# Mutations in a minibinder against cytidine deaminase

The target was a cytidine deaminase from Bacteroidota.

Target sequence: MDIRKHSFEYHSYPDSAALPTADLRLLEEAREVTAQAYAPYSNFYVGAAILLANGIVVRGTNQENASFPAGICAERVALSTAASLYPGVPILTIAVSYHNPKGSNDAPISPCGICRQTLSEYEGRQQQAIRIIMGGQTGKVFVIPTIRHLLPLGFTAEDMQ

Starting binder sequence: GIPAAQREADRISAELMVLMKKAGNPDEEMFRKARELQPRAERLRRQVARIEREAGPEDTRAVAMLKFLVSYIQRHIAELLAQ

Backbone model:
Amino acid sequence: MDIRKHSFEYHSYPDSAALPTADLRLLEEAREVTAQAYAPYSNFYVGAAILLANGIVVRGTNQENASFPAGICAERVALSTAASLYPGVPILTIAVSYHNPKGSNDAPISPCGICRQTLSEYEGRQQQAIRIIMGGQTGKVFVIPTIRHLLPLGFTAEDMQ
Amino acid sequence: GIPAAQREADRISAELMVLMKKAGNPDEEMFRKARELQPRAERLRRQVARIEREAGPEDTRAVAMLKFLVSYIQRHIAELLAQ
């Protein structure tokens, strides 16, 4: 028997004002766009903002559905839109935020499993890590250097060979 | 180069944030200060364009961040002045 460990480092900021300016403005883009989300079933309005290598920002919001499996998360909207509009342009950073009118807004939100897998696919396609900024409207902000820290032993295209 | 542009972007962004907090109760001082930011933001945009023309692959992230910040700054100045 051989025991293996996975550990990783991430940055924790006490609030968004402590972020480097570009990261702060990108998180603000994600915060702002939550107002355009469609989330009548959860009341959890999620926004995402992607910085591309050409300096363009692409935004996304969650779009819920009465048939829950037909819904799409903000990250997948933003990632799919970026890939469609700017094929071949690397994705550098994604910021994710939310607005919860019925609860707290002061903690980071992690991508769901589907979005973690989606981010892993885009990292593989472009051969370059995507930085992830996670924060609410206020409070702590986490910055993760790559989705691979949140998806240890994850499924990749190499696994299908 | 990139460090000087980053410092100017940070300064303009900080000044802009103060003005954006006043947008709910705008006054003539807010409009005057927003107008004063316009030529500084335009100079920064030109500086970033020069940096991009001479940048190598190792500068891609820094240039992308600067281009985004310039766009962010100019959009928000225009929004303040349109009130």
């Amino acid at each position: 028997m051989d025991i293996r460990k996975h550990s990783f480092e991430y940055h924790s900021y006490p609030d968004s004002a402590a972020l480097p300016t570009a990261d702060l403005r990108l998180l603000e883009e994600a915060r702002e766009v939550t107002a355009q989300a469609y989330a009548p079933y959860s009341n959890f309005y999620v926004g995402a903002a992607i910085l591309l290598a050409n300096g363009i920002v692409v935004r996304g919001t969650n779009q819920e559905n009465a048939s829950f499996p037909a819904g799409i998360c903000a990250e997948r909207v933003a990632l799919s839109t970026a890939a469609s509009l700017y094929p071949g342009v690397p994705i550098l950073t994604i910021a994710v935020s939310y607005h919860n009118p019925k609860g707290s807004n002061d903690a980071p939100i992690s991508p769901c499993g589907i979005c973690r897998q989606t981010l892993s696919e885009y990292e593989g396609r472009q051969q370059q890590a995507i930085r992830i900024i996670m924060g609410g409207q206020t409070g702590k902000v986490f910055v993760i250097p790559t989705i691979r820290h949140l998806l240890p032993l994850g499924f990749t295209a190499e696994d299908m060979q | 180069g990139i460090p000087a542009a980053q410092r100017e972007a940070d300064r303009i962004s900080a000044e802009l944030m103060v003005l954006m907090k006043k947008a709910g109760n705008p006054d003539e001082e807010m409009f005057r200060k927003a107008r004063e930011l316009q030529p500084r933001a335009e100079r920064l945009r030109r500086q970033v364009a020069r940096i991009e023309r001479e940048a190598g692959p190792e500068d891609t992230r820094a240039v992308a961040m600067l281009k985004f910040l310039v766009s962010y700054i100019q959009r928000h100045i225009a929004e303040l002045l349109a009130q």

Every structure and binding outcome described here was computed, not measured.

## Trial 1: E79→R

Binder E79, in helix 3, made no consistent contact with the target. With E79→R, the binder's predicted hold tightened, and the variant became the incumbent, the design to beat. Arginine formed a salt bridge with target E32, so the gain probably came from offering an acidic surface the opposite charge.

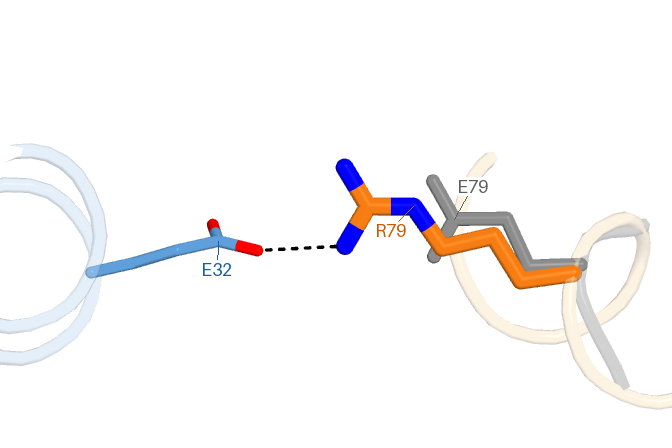
E79→R beside target E32, with the old side chain gray, the new one orange and the target blue. Each close-up shows one of several predicted models, with close polar atoms joined by dashes; the text follows the consensus of the predictions, so the two can differ.

## Trial 2: A64→E

Binder A64, in helix 3, rested against target A53. Once A64→E was in the sequence, predicted affinity was far lower. The binder could no longer be placed reliably, perhaps because this snug site could not house a larger, charged group.

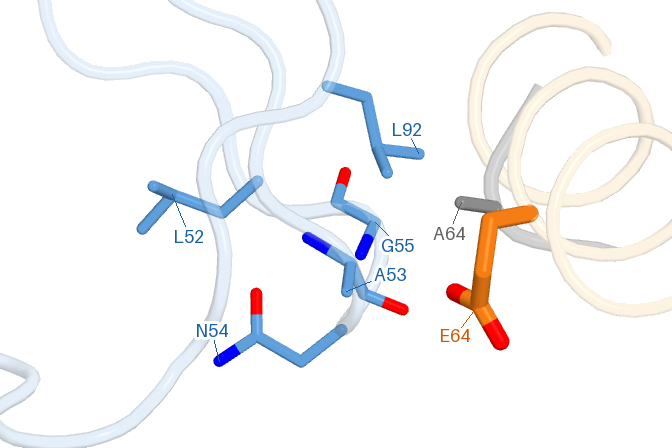
A64→E with target L52, A53, N54, G55 and L92.

## Trial 3: L69→F

Binder L69, in helix 3, lay against T21, A22 and R25 of a target helix. By the model's reckoning, L69→F gave a far weaker binder than the incumbent. Phenylalanine lost target A22, and binder Y72 lost target E29, suggesting that the rigid ring disturbed the fit between helices.

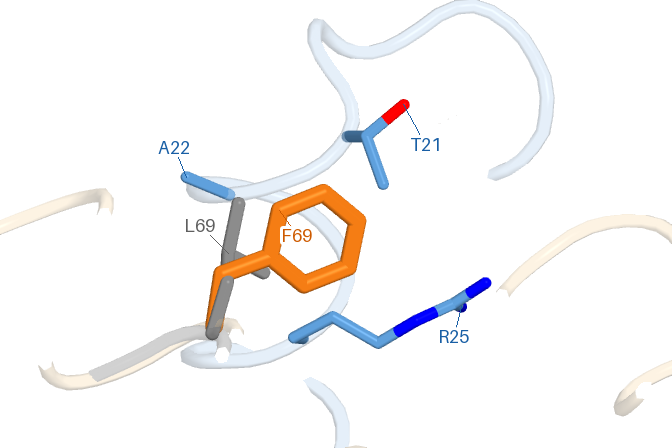
L69→F with target T21, A22 and R25.

## Trial 4: M65→Y

Binder M65, in helix 3, touched target A22. With M65→Y, the modelled hold loosened. Tyrosine kept that contact, reached target L51 and hydrogen-bonded to target R131, while binder F68 gained target A22. However, binder T60 left target A53, so accommodating the ring may have cost more than the added contacts returned.

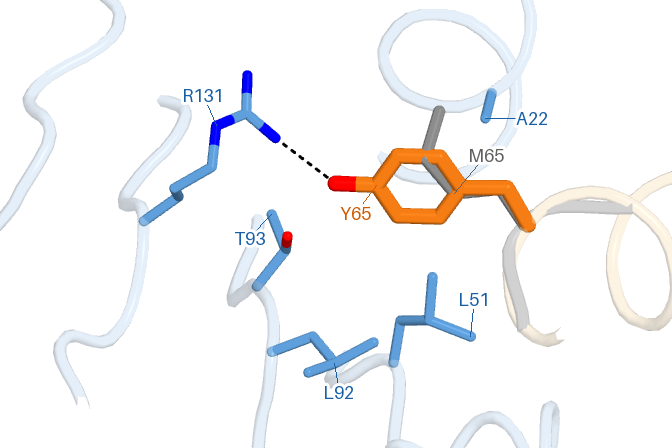
M65→Y with target A22, L51, L92, T93 and R131.

## Trial 5: S13→E and R79→K

Binder S13, in helix 1, hydrogen-bonded to target R25, and binder R79 paired with target E32. Once both mutations were present, computed affinity was lower. Glutamate touched target T21 and formed a salt bridge with R25, but lysine found no lasting partner. Losing the E32 bridge was a plausible cause, although neither mutation was tested alone.

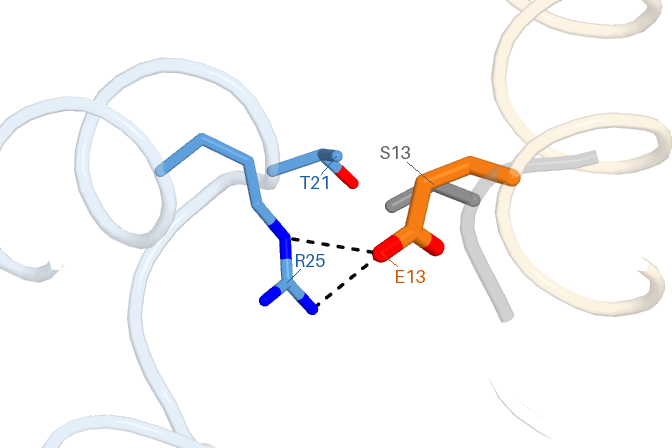
S13→E with target T21 and R25.

## Trial 6: F68→L and R79→E

Binder F68, in helix 3, nestled among target R25, L26, E29, L51 and V57, while binder R79 bridged to target E32. The model judged the double mutant far weaker than the incumbent and gave it no dependable binding arrangement. R79→E reversed a favorable mutation, and leucine probably filled the patch less fully, but their effects could not be separated.

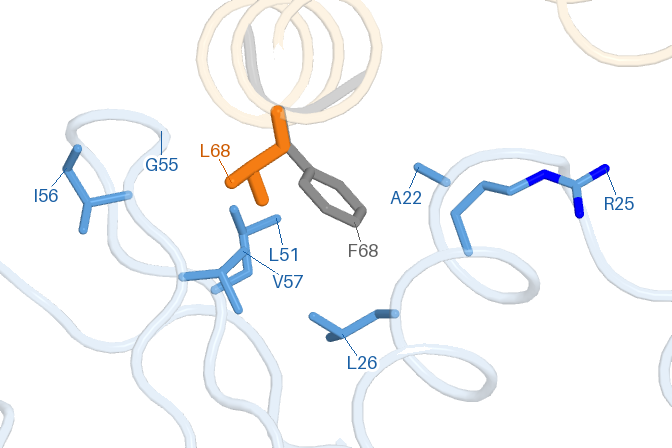
F68→L, laid onto the incumbent's pose, near target R25, L26, L51 and V57.

## Trial 7: F68→V

Binder F68, spanning the target's helix and strands, was next replaced alone. With F68→V, the predicted hold loosened greatly, and the binder's position became uncertain. Valine, though hydrophobic, was probably too short to cover the same surface.

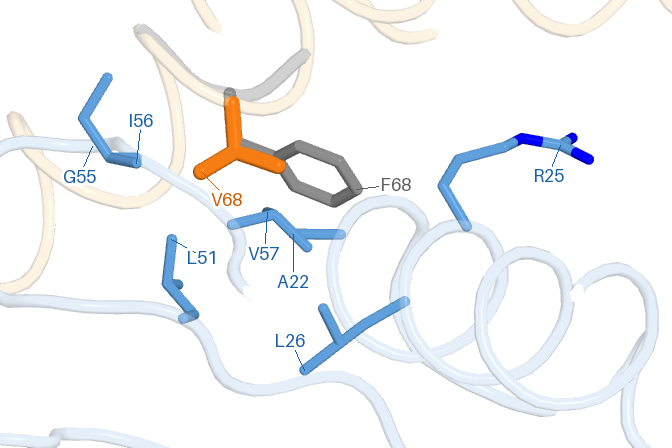
F68→V, superimposed on the incumbent's pose, near target R25, L26, L51 and V57.

## Trial 8: M65→E

Binder M65 still leaned on target A22. Once M65→E was in the sequence, predicted affinity was higher, and the mutation joined E79→R in the incumbent. Glutamate kept the A22 contact but sat near the like-charged target D23. Target R25 gained a backbone hydrogen bond with binder S13 and lost its packing against binder M17. These mixed changes did not clearly explain the gain.

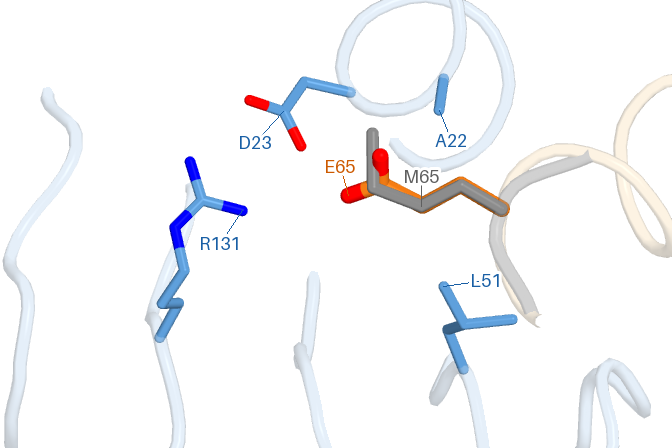
M65→E with target A22, D23, L51 and R131.

## Trial 9: A41→V

Binder A41, in helix 2, had no regular partner on the target. By the model's reckoning, A41→V bound about as well as the incumbent, which was retained. Valine also stayed clear of the interface, likely explaining the tolerance, although target R25 traded its backbone bond with binder S13 for contact with binder M17.

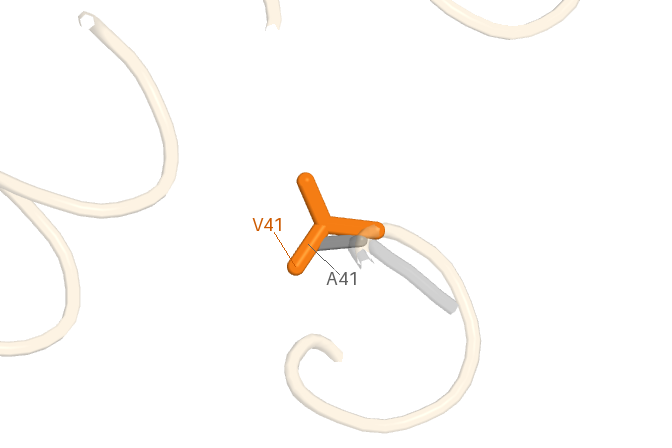
A41→V, with no target residue near enough to draw.

## Trial 10: F68→V

In the incumbent carrying E65, binder F68 still contacted target R25, L26, E29, L51 and V57. With F68→V, the computed hold loosened sharply. Valine reached only L51, and binder S13 lost its hydrogen bonds to R25. The aromatic ring thus appeared to anchor the surrounding interface.

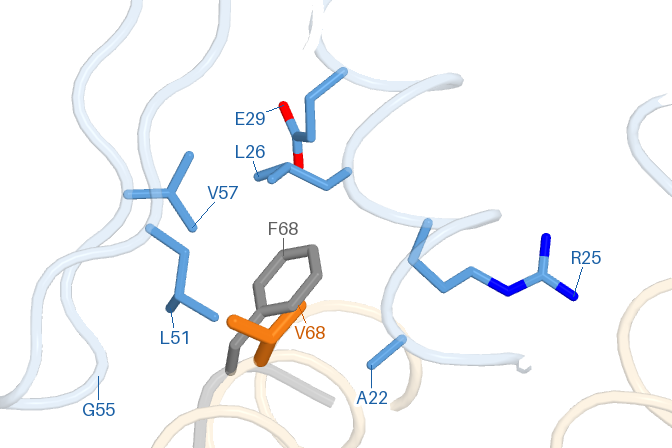
F68→V with target R25, L26, E29, L51 and V57.

## Trial 11: Y72→W

Binder Y72, in helix 3, lay along target R25 and hydrogen-bonded to target E28. Once Y72→W was introduced, expected affinity was essentially unchanged, and tyrosine stayed. Tryptophan kept the R25 contact without the bond, suggesting that the ring mattered more than the hydroxyl.

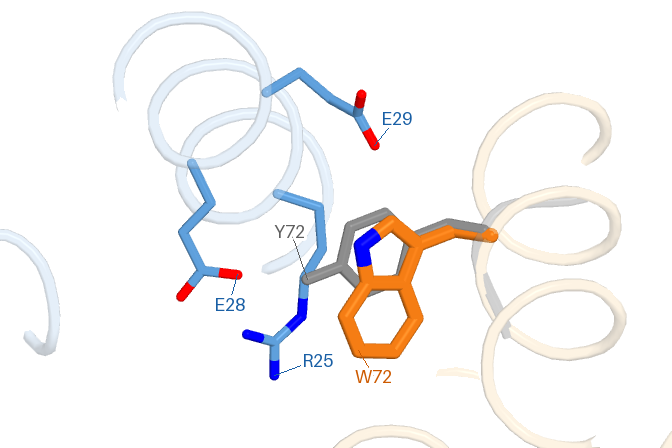
Y72→W with target R25, E28 and E29.

## Trial 12: E65→V and K67→R

Binder E65 touched target A22 near D23, and binder K67, in helix 3, hydrogen-bonded to the backbone of target N54. The model rated this pair weaker than the incumbent. Valine kept A22 without the charge conflict, while arginine kept the bond and added packing against N54. The contacts did not account for the decline, and neither mutation could be singled out.

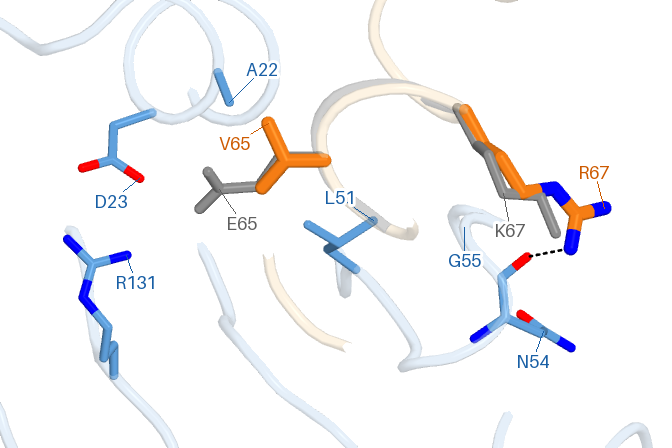
E65→V and K67→R with target A22, D23, N54 and G55.

## Trial 13: L69→F and Y72→L

Binder L69 contacted target T21, A22 and R25, and binder Y72 engaged target R25 and E28. With both mutations, the predicted hold became far looser. Each new side chain touched only R25, and binder D10 and S13 lost their hydrogen bonds to the target, although binder K67 and R75 gained contacts. Given trial 3, L69→F probably bore much of the cost.

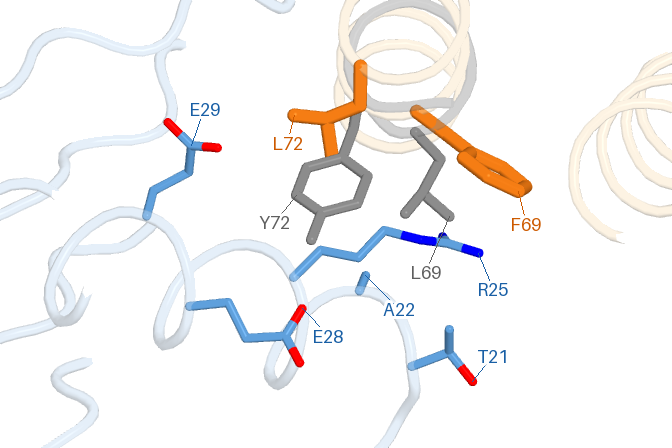
L69→F and Y72→L with target T21, A22, R25, E28 and E29.

## Trial 14: M17→S and I73→Y

Binder M17, in helix 1, only grazed target R25 and E28, while binder I73, in helix 3, lacked a consistent target contact. Once both mutations were in the sequence, predicted affinity was higher, and both entered the incumbent. Serine hydrogen-bonded to R25, and tyrosine brushed target T21 and R25. Either the small polar partner or the added ring could have helped.

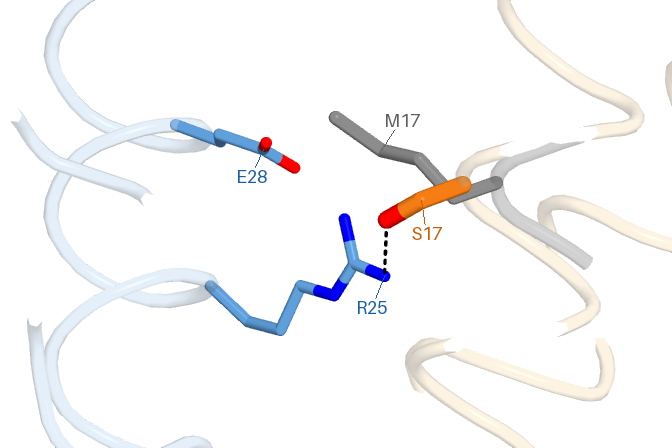
M17→S with target R25 and E28.

## Trial 15: Q47→Y and Y72→W

Binder Q47, in helix 2, lay outside the interface, while binder Y72 touched target R25 and E29 and hydrogen-bonded to target E28. By the model's reckoning, the variant roughly matched the incumbent, which stayed. Y47 remained uninvolved, and W72 kept the packing but bonded to E29 instead, again suggesting that either aromatic could serve.

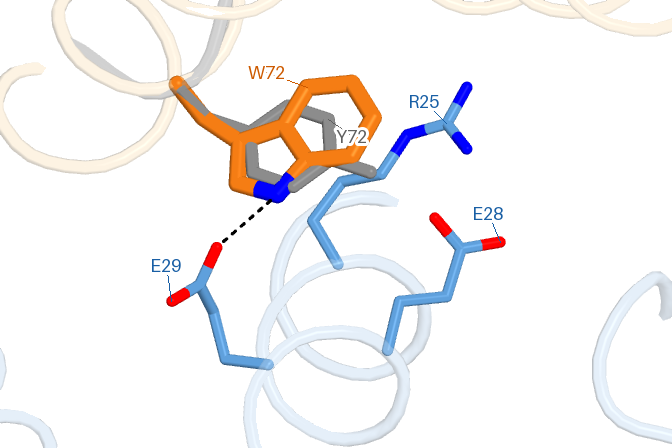
Y72→W with target R25, E28 and E29.

## Trial 16: Y73→R

Binder Y73 lightly touched target T21 and R25. With Y73→R, the modelled hold loosened greatly. Arginine made no lasting target contact, and binder Y72 lost target E29. A positive charge may have been unwelcome near the positive R25.

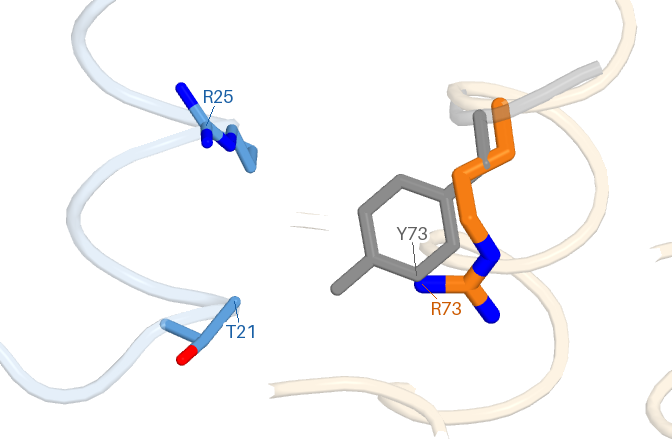
Y73→R with target T21 and R25.

## Trial 17: R61→I

Binder R61, in helix 3, hydrogen-bonded to the target's T93 and L92 backbone, and lay against L92 and the like-charged target R131. Once R61→I was present, computed affinity was about the same, and arginine was retained. Isoleucine kept only the packing against L92. Relief from repulsion may have offset the lost bonds.

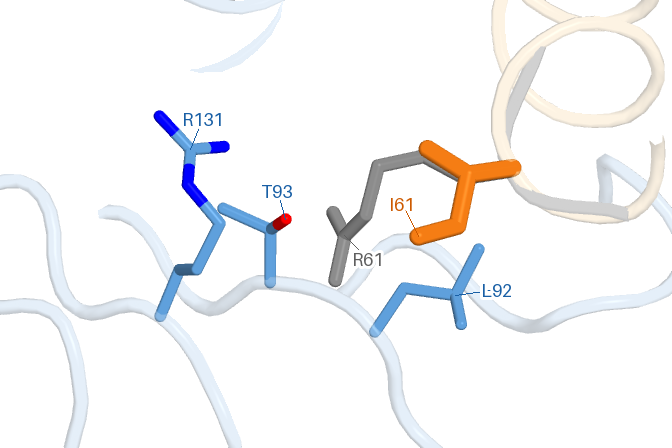
R61→I with target L92, T93 and R131.

## Trial 18: Y73→W

Binder Y73 still skimmed target T21 and R25. The model judged Y73→W a weaker binder than the incumbent. Tryptophan pressed more fully against both residues, so lost contact was no explanation. Its larger ring may have fitted less comfortably.

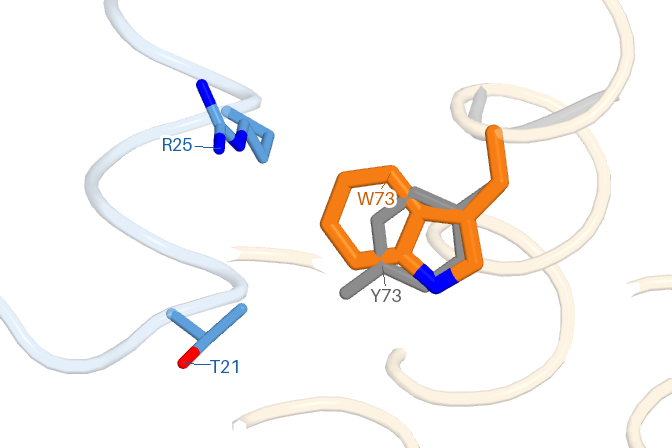
Y73→W with target T21 and R25.

## The final design

The best design carried M17→S, M65→E, I73→Y and E79→R. It was predicted to bind far better than the start, with a confidently modelled interface.

Final binder sequence: GIPAAQREADRISAELSVLMKKAGNPDEEMFRKARELQPRAERLRRQVARIEREAGPEDTRAVAELKFLVSYYQRHIARLLAQ

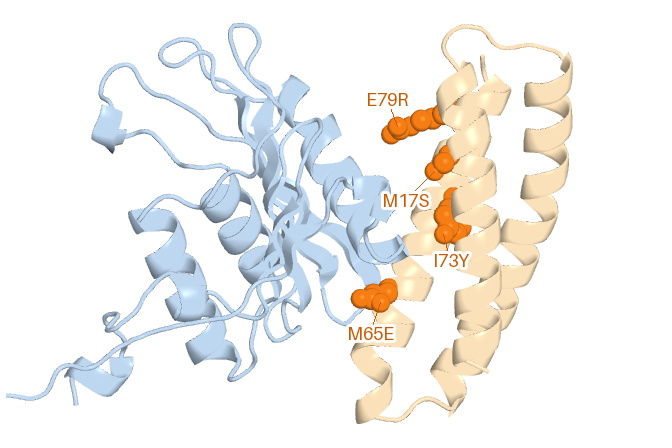
The final complex, with the target pale blue, the binder pale orange and side chains that differ from the start as orange spheres.

## What this target wants from a binder

The predictions favored a closely fitted core on binder helix 3: a small A64 against target A53, an aromatic F68 across the target's helix and strands, L69 against that helix, and tyrosine or tryptophan at position 72 along target R25.

Around this core, they favored binder R79 opposite target E32, glutamate at binder position 65, and binder S17 together with Y73 near target R25. Binder positions 41, 47 and 61 tolerated the substitutions tried.

In the binder, the predictions disfavored glutamate at 64 or 79, a shortened side chain at 68, added rings at 65 or 69, and arginine or tryptophan at 73. Suitable size and charge appeared to matter more than extra contacts.